Scientist: The target is a DUF4174 domain-containing protein from Microbulbifer: MKSLVFTTLCLLLAQAGNAEDEGMENLSPLQWQNRILLVRSPKAAPDAEHQLRAAETAISERHLLWFLITAEGIRTNHAGTVSKQFTPNILERYFADQGTNVVLIGKDGGVKARARSLDLEAIFSLIDSMPMRREEMRRQAE

The starting nanobody is: EVQLVESGGGVVQPGGSLRLSCVASRIDIDDQPNAWYRQTPGNQRDWLATILDDGSIYYADSVKGRFTVSRDNAKNTVYLQMNSLRPEDTALYYCRDTNSSYWGQGTLVTVSS

Computed backbone of the complex, before any changes:
């Protein structure tokens, strides 16, 4: 029944307003997949995006996704879209305290570090000290 | 007990302006981030803007360039200046302290010719 299929498609399109807001609303979908670095720009560093993109290999090796929160929106190395709920959810949960401009979140979803300034060498060293990261490196060496 | 009271809503024609106020009691308005939201019947609240303790302000794309947040610590008040209003801006407007579950009572804005 071709008209029934067309009616079903029209019903799906009628729900497009809700579907258009289906991008990632928070970090929960990334748990156990990625480590997360949240960075307020330019507060954390005036050249934060440049530093992050220049370190692409080291970031990728650690399964690290970064989200740069700017006045103009979210910039990220995550391939998916974020919903309009993402920014307020991130600000409320991770940036309510004065002086926090960088947050590192482990694969377990727990906050591992907070800082005023972006220091990628310190972030990588901290990640490399974590048990799950050490196991990942051991498996790669096999 | 912490309370947030919105005011300044009303009826305005398209293209018009309104300034909303959010007055805090029993807390200092600059001790926690504050946010503006709006809601139409049957829908989730839409985030509009957040002002952080350090004065940084973030806006939703739908209101950038039209809405401006400011804070007056002496009056313990956060403002939402709304310009170039459109019919789709018709909603109940709320402010909140982002570290608490408290919502203000809301102030109604109607944009209609």
């Amino acid at each position: 029944m071709k008209s029934l299929v067309f009616t079903t498609l029209c019903l799906l399109l009628a729900q497009a307003g809700n579907a258009e807001d289906e991008g990632m609303e928070n970090l929960s979908p990334l748990q156990w997949q990625n480590r997360i670095l949240l960075v307020r720009s330019p507060k954390a560093a005036p050249d934060a995006e440049h530093q992050l993109r220049a370190a692409e290999t080291a970031i990728s090796e650690r399964h690290l996704l970064w989200f740069l929160i700017t006045a103009e929106g979210i910039r990220t190395n995550h391939a998916g879209t974020v919903s309009k709920q993402f920014t307020p959810n991130i600000l409320e949960r991770y940036f309510a305290d004065q002086g926090t401009n960088v947050v590192l979140i482990g694969k377990d979803g727990g906050v591992k570090a907070r800082a005023r300034s972006l220091d990628l060498e310190a972030i990588f060293s901290l990640i490399d000290s974590m048990p799950m990261r050490r196991e990942e490196m051991r498996r790669q060496a096999e | 007990e912490v309370q947030l009271v919105e005011s300044g809503g009303g009826v305005v024609q398209p293209g018009g302006s309104l300034r909303l106020s959010c007055v805090a009691s029993r807390i200092d308005i600059d001790d926690q981030p504050n946010a503006w939201y709006r809601q139409t019947p049957g829908n989730q609240r839409d985030w509009l803007a957040t002002i952080l303790d350090d004065g940084s302000i973030y806006y939703a794309d739908s209101v950038k360039g039209r809405f401006t947040v400011s804070r007056d610590n002496a009056k313990n008040t956060v403002y939402l200046q709304m310009n170039s209003l459109r019919p789709e801006d018709t909603a109940l407007y709320y402010c909140r302290d982002t570290n608490s579950s408290y919502w203000g009572q809301g102030t109604l804005v109607t944009v209609s010719s």

All structures and binding effects here are computed, not measured.

What happens with the binder replacement Tyr58 to Ser?

Colleague: Tyr58, in CDR2, hydrogen-bonds to target Arg40 and rests against Ile69, Thr70 and Leu91. The replacement is predicted to be very harmful. No reliable binding pose emerges, probably because serine is too small to cover that largely nonpolar patch.

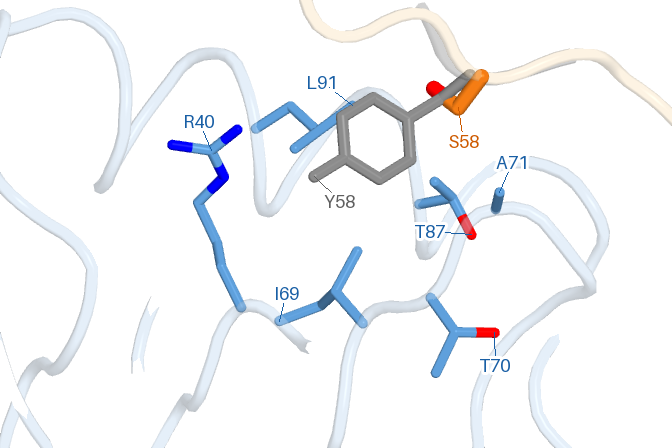
Tyr58 to Ser on the earlier pose near target Arg40, Ile69 and Leu91, with the old side chain gray, the new orange and target residues blue. Dashes in these pictures mark polar contacts in a single prediction; only those that persist from model to model count as bonds in the text.

Scientist: What about Leu52 to Met, Tyr58 to Asn and Thr98 to Lys together?

Colleague: Besides the tyrosine, this replaces CDR2's Leu52, which touches target Arg40, and CDR3's Thr98, which touches target Glu92. The modelled interaction gets much weaker, and the binder's placement becomes uncertain. Losing the ring again could explain it, though no replacement is isolated.

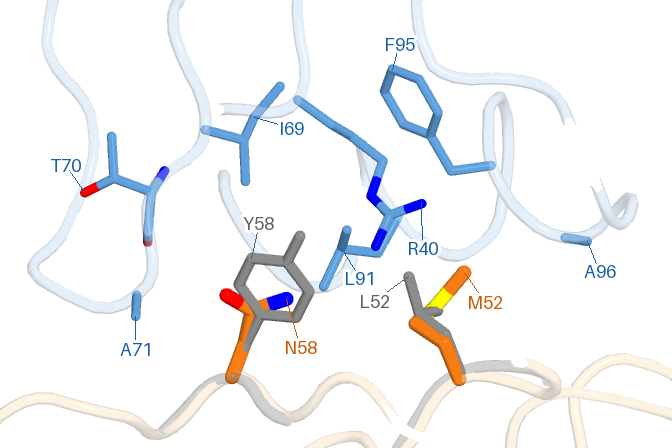
Tyr58 to Asn and Leu52 to Met on the earlier pose, near target Arg40, Leu91 and Phe95.

Scientist: And Ser56 to Trp, Arg96 to Tyr and Thr98 to His?

Colleague: Ser56, in CDR2, hydrogen-bonds to target Arg40. Arg96, in CDR3, forms a salt bridge with target Glu92, which binder Thr98 also touches. This variant is predicted to destabilize the complex and has no dependable pose. Added bulk or the lost charge pair may be responsible.

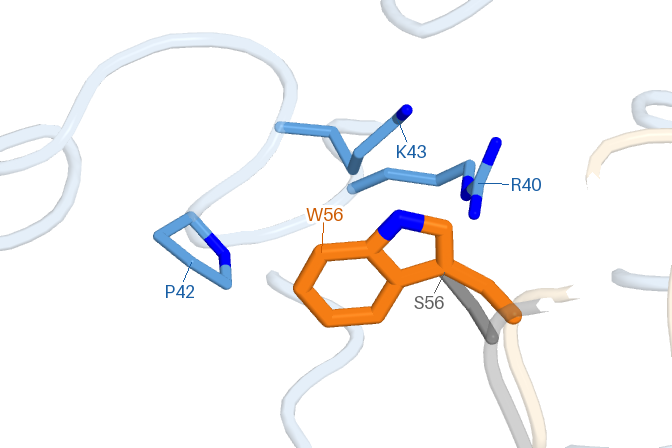
Ser56 to Trp near target Arg40, Pro42 and Lys43.

Scientist: How does Pro33 to Trp fare?

Colleague: This CDR1 proline sits against target Ala96. Tryptophan is predicted to be highly harmful. Its contacts cannot be assigned, but such a large ring may not fit there.

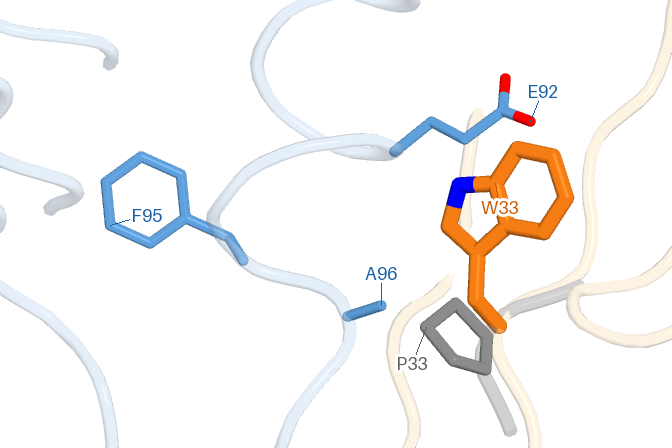
Pro33 to Trp near target Glu92, Phe95 and Ala96.

Scientist: What does Arg96 to Gly do?

Colleague: It replaces only the arginine that pairs with target Glu92, and is predicted to destabilize the complex severely. No convincing pose remains. The salt bridge probably matters, although glycine could also loosen the loop.

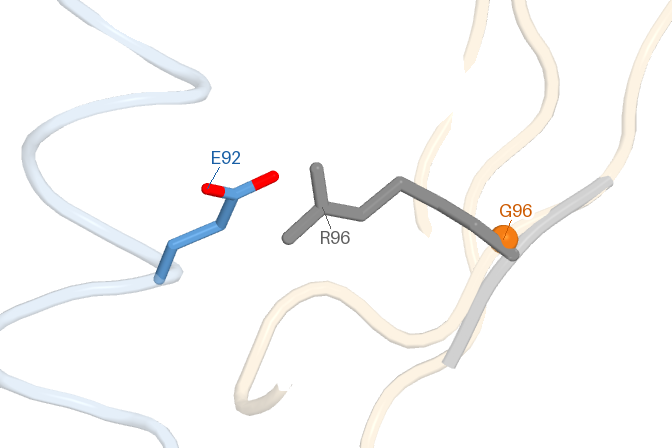
Arg96 to Gly on the earlier pose, beside target Glu92.

Scientist: Suppose we combine Leu52 to Asn, Ser56 to Pro and Tyr58 to Asp?

Colleague: All three original residues contact target Arg40. The modelled interaction becomes far weaker, with no trustworthy pose. Aspartate could in principle pair with arginine, but that presumably cannot offset losing nonpolar surface and the serine hydroxyl.

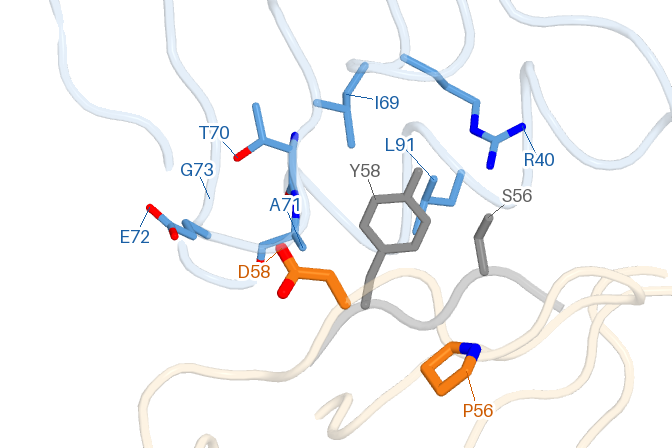
Tyr58 to Asp and Ser56 to Pro on the earlier pose, near target Arg40, Ile69 and Leu91.

Scientist: What about Asp53 to Arg?

Colleague: Asp53, in CDR2, only grazes target Ala96 and Gln98. The modelled interaction gets much stronger, so this variant succeeds the starting sequence as the best design so far. Arg53 forms a salt bridge with target Asp97 and lies against Gln98, likely turning charge repulsion into attraction. Elsewhere, binder Leu52 gains packing with target Leu91, as does binder Tyr58 with target Arg40, while binder Asp54 loses its salt bridge to target Lys43.

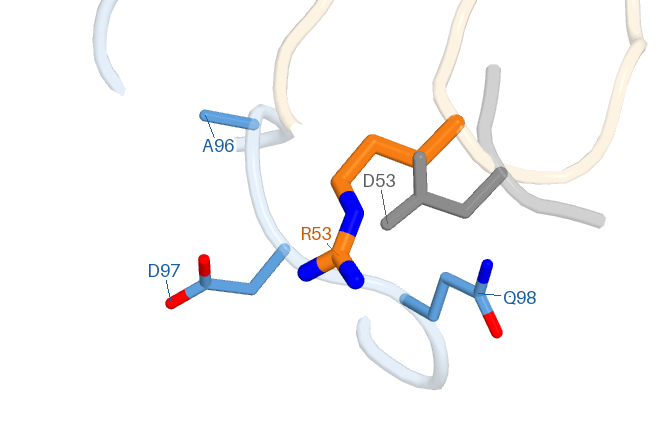
Asp53 to Arg near target Ala96, Asp97 and Gln98.

Scientist: With Arg53 carried forward, what does Leu52 to Trp do?

Colleague: The leucine now touches target Arg40 and Leu91. The replacement is predicted to be very harmful, and the binder cannot be placed reliably. Tryptophan probably crowds a space that leucine already fills.

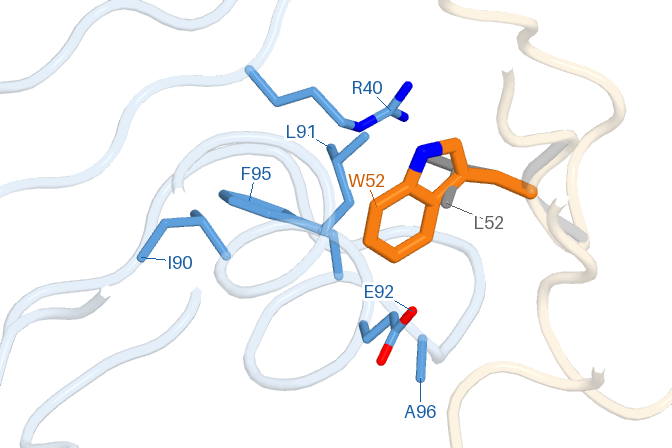
Leu52 to Trp on the earlier pose, near target Arg40, Leu91 and Phe95.

Scientist: And Leu52 to Ile, Asp54 to Tyr and Arg96 to His?

Colleague: Along with that leucine, this replaces two salt-bridging residues: CDR2's Asp54, paired with target Arg40, and Arg96, paired with target Glu92. The variant is predicted to destabilize the complex greatly. Its pose is unresolved. Losing both charge pairs is a plausible cause, but isoleucine's different branching may contribute.

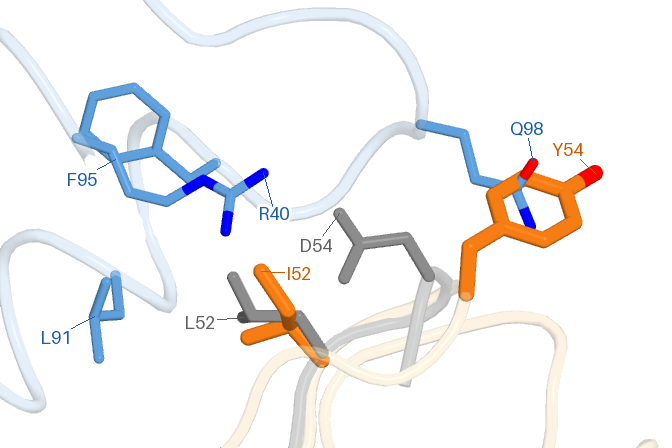
Leu52 to Ile and Asp54 to Tyr on the earlier pose, near target Arg40, Leu91 and Gln98.

Scientist: How about Arg53 to Asn?

Colleague: Arg53 pairs with target Asp97 and touches Gln98. With asparagine, the modelled interaction gets far weaker. Asn53 hydrogen-bonds to the backbone of target Ala96, still touches Gln98 and bonds to it through its own backbone. These neutral contacts apparently cannot substitute for a long, positive side chain.

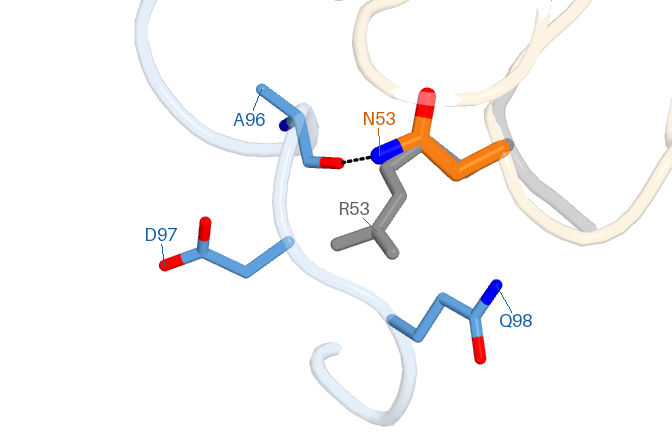
Arg53 to Asn near target Ala96, Asp97 and Gln98.

Scientist: And Asp54 to Glu?

Colleague: Asp54 forms a salt bridge with target Arg40. The replacement is predicted to be strongly harmful. Glutamate keeps that bridge, so the contacts do not explain the result.

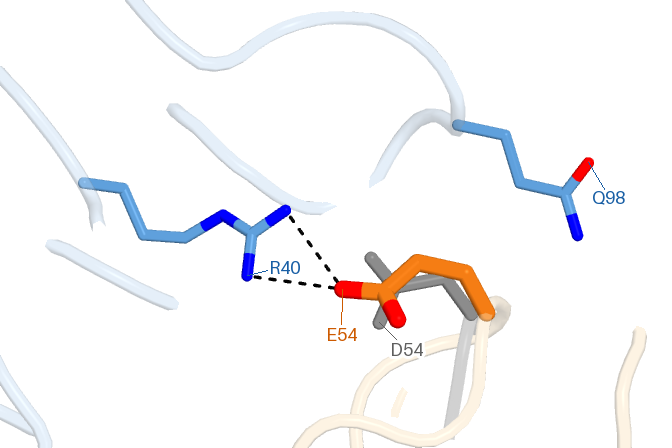
Asp54 to Glu near target Arg40 and Gln98.

Scientist: What comes of Ser56 to Thr, Tyr58 to Arg and Arg96 to Asn?

Colleague: The serine touches target Arg40 and Pro42, the tyrosine covers target Arg40, Ile69, Thr70 and Leu91, and the arginine pairs with target Glu92. The modelled interaction weakens sharply. The binder adopts a different pose, with Arg58 against target Asp97, while binder Thr56 and Asn96 make no lasting contact. Removing several anchors at once likely undoes the original arrangement.

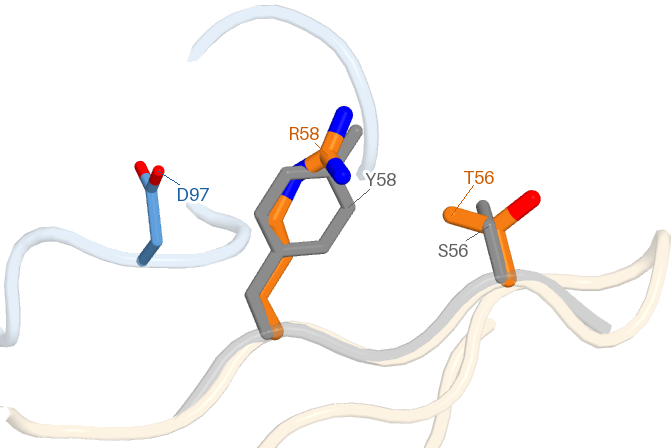
Tyr58 to Arg and Ser56 to Thr, with the old binder laid onto the new pose and target Asp97 drawn.

Scientist: What about Pro33 to Ser, Thr98 to Leu and Ser101 to Arg?

Colleague: The proline touches target Ala96 and the threonine target Glu92, while CDR3's Ser101 has no regular partner. Together the replacements are predicted to stabilize the complex, and all three enter the best design so far. Ser33 still touches target Ala96 and adds a hydrogen bond to its backbone. Binder Leu98 spans target Glu92 and Ala96, whereas binder Arg101 merely brushes that glutamate.

Binder Asn99 also gains hydrogen bonds to target Asp97 and the Ala96 backbone. Binder Leu52 trades target Leu91 for Phe95, and binder Arg53 stops packing against target Gln98. A closer fit around target Ala96 may explain the gain, but no single replacement can be credited.

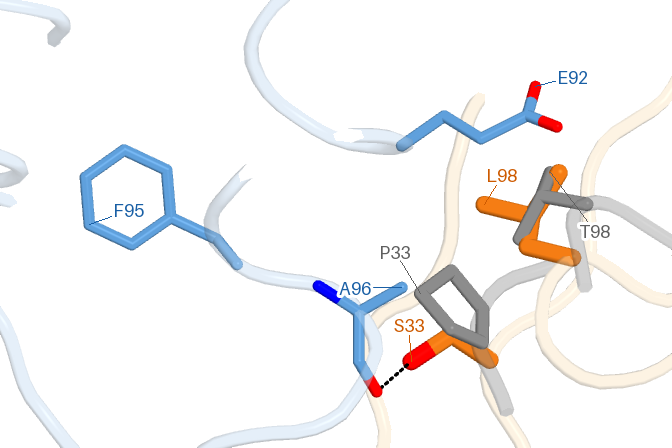
Thr98 to Leu and Pro33 to Ser near target Glu92, Phe95 and Ala96.

Scientist: From there, what does Ser100 to Arg do?

Colleague: This CDR3 serine makes no consistent target contact. The replacement is predicted to be harmless but brings no clear gain, so it is not kept. Arginine finds no steady partner either, suggesting the position lies outside the interface.

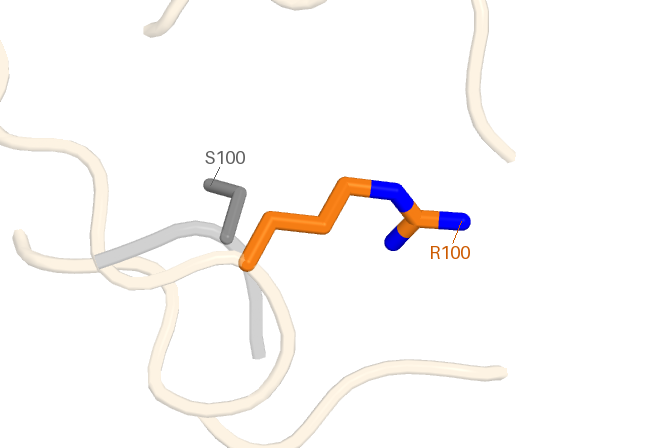
Ser100 to Arg, with no target residue close enough to draw.

Scientist: And Asn99 to Asp?

Colleague: Asn99, in CDR3, hydrogen-bonds to target Asp97 and the Ala96 backbone. The modelled interaction gets weaker. Aspartate only skims those residues, probably because it lacks the amide's hydrogen-bond donor and brings negative charge beside another acid.

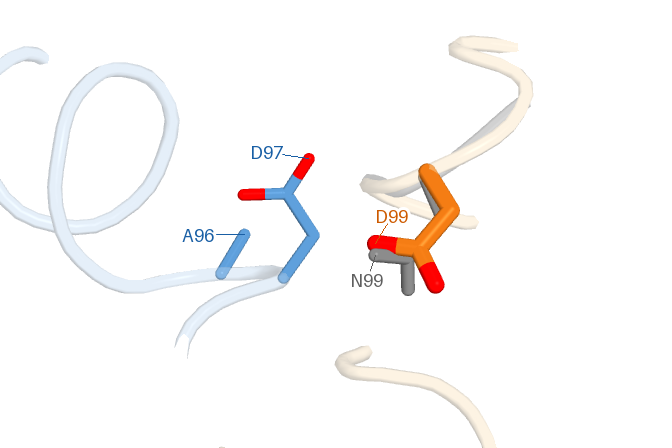
Asn99 to Asp near target Ala96 and Asp97.

Scientist: Which design is best overall?

Colleague: The one carrying Pro33 to Ser, Asp53 to Arg, Thr98 to Leu and Ser101 to Arg. Its modelled interaction is much stronger than the starting design's, and its interface is confidently predicted.

Its sequence is: EVQLVESGGGVVQPGGSLRLSCVASRIDIDDQSNAWYRQTPGNQRDWLATILRDGSIYYADSVKGRFTVSRDNAKNTVYLQMNSLRPEDTALYYCRDLNSRYWGQGTLVTVSS

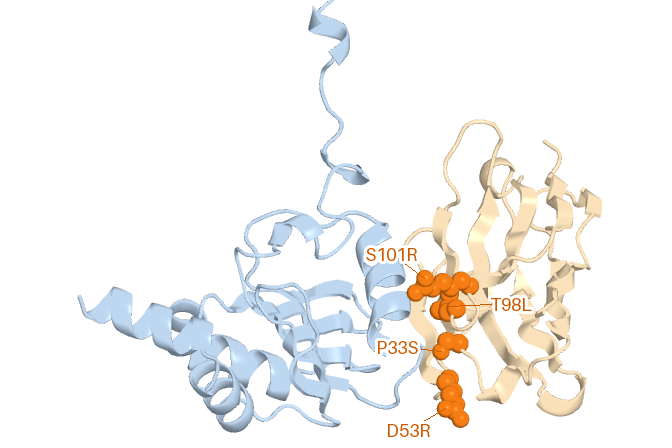
The final complex, with the target pale blue, the binder pale orange and side chains that differ from the start as orange spheres.

Scientist: So what does this target want from a binder?

Colleague: The predictions favor surrounding target Arg40 with the binder's CDR2: a medium-sized hydrophobic Leu52, a short acidic Asp54, a small polar Ser56 and an aromatic Tyr58 that also reaches target Ile69 and Leu91. Binder Trp47 and Thr50 add packing, and binder Lys64 a hydrogen bond, though no variant probes them.

They also favor positive charge near the target's acids, with binder Arg96 paired to target Glu92. At binder position 53, arginine is strongly preferred over aspartate or asparagine, although its bridge to target Asp97 is not among the final design's clear contacts. Around target Ala96, they favor the binder's small polar Ser33 and nonpolar Leu98, supported only as a set with Arg101, and the hydrogen-bond donor Asn99.

On the binder, they disfavor tryptophan at 33 or 52, glutamate at 54, aspartate at 99, and losing the ring at 58 or the arginine at 96.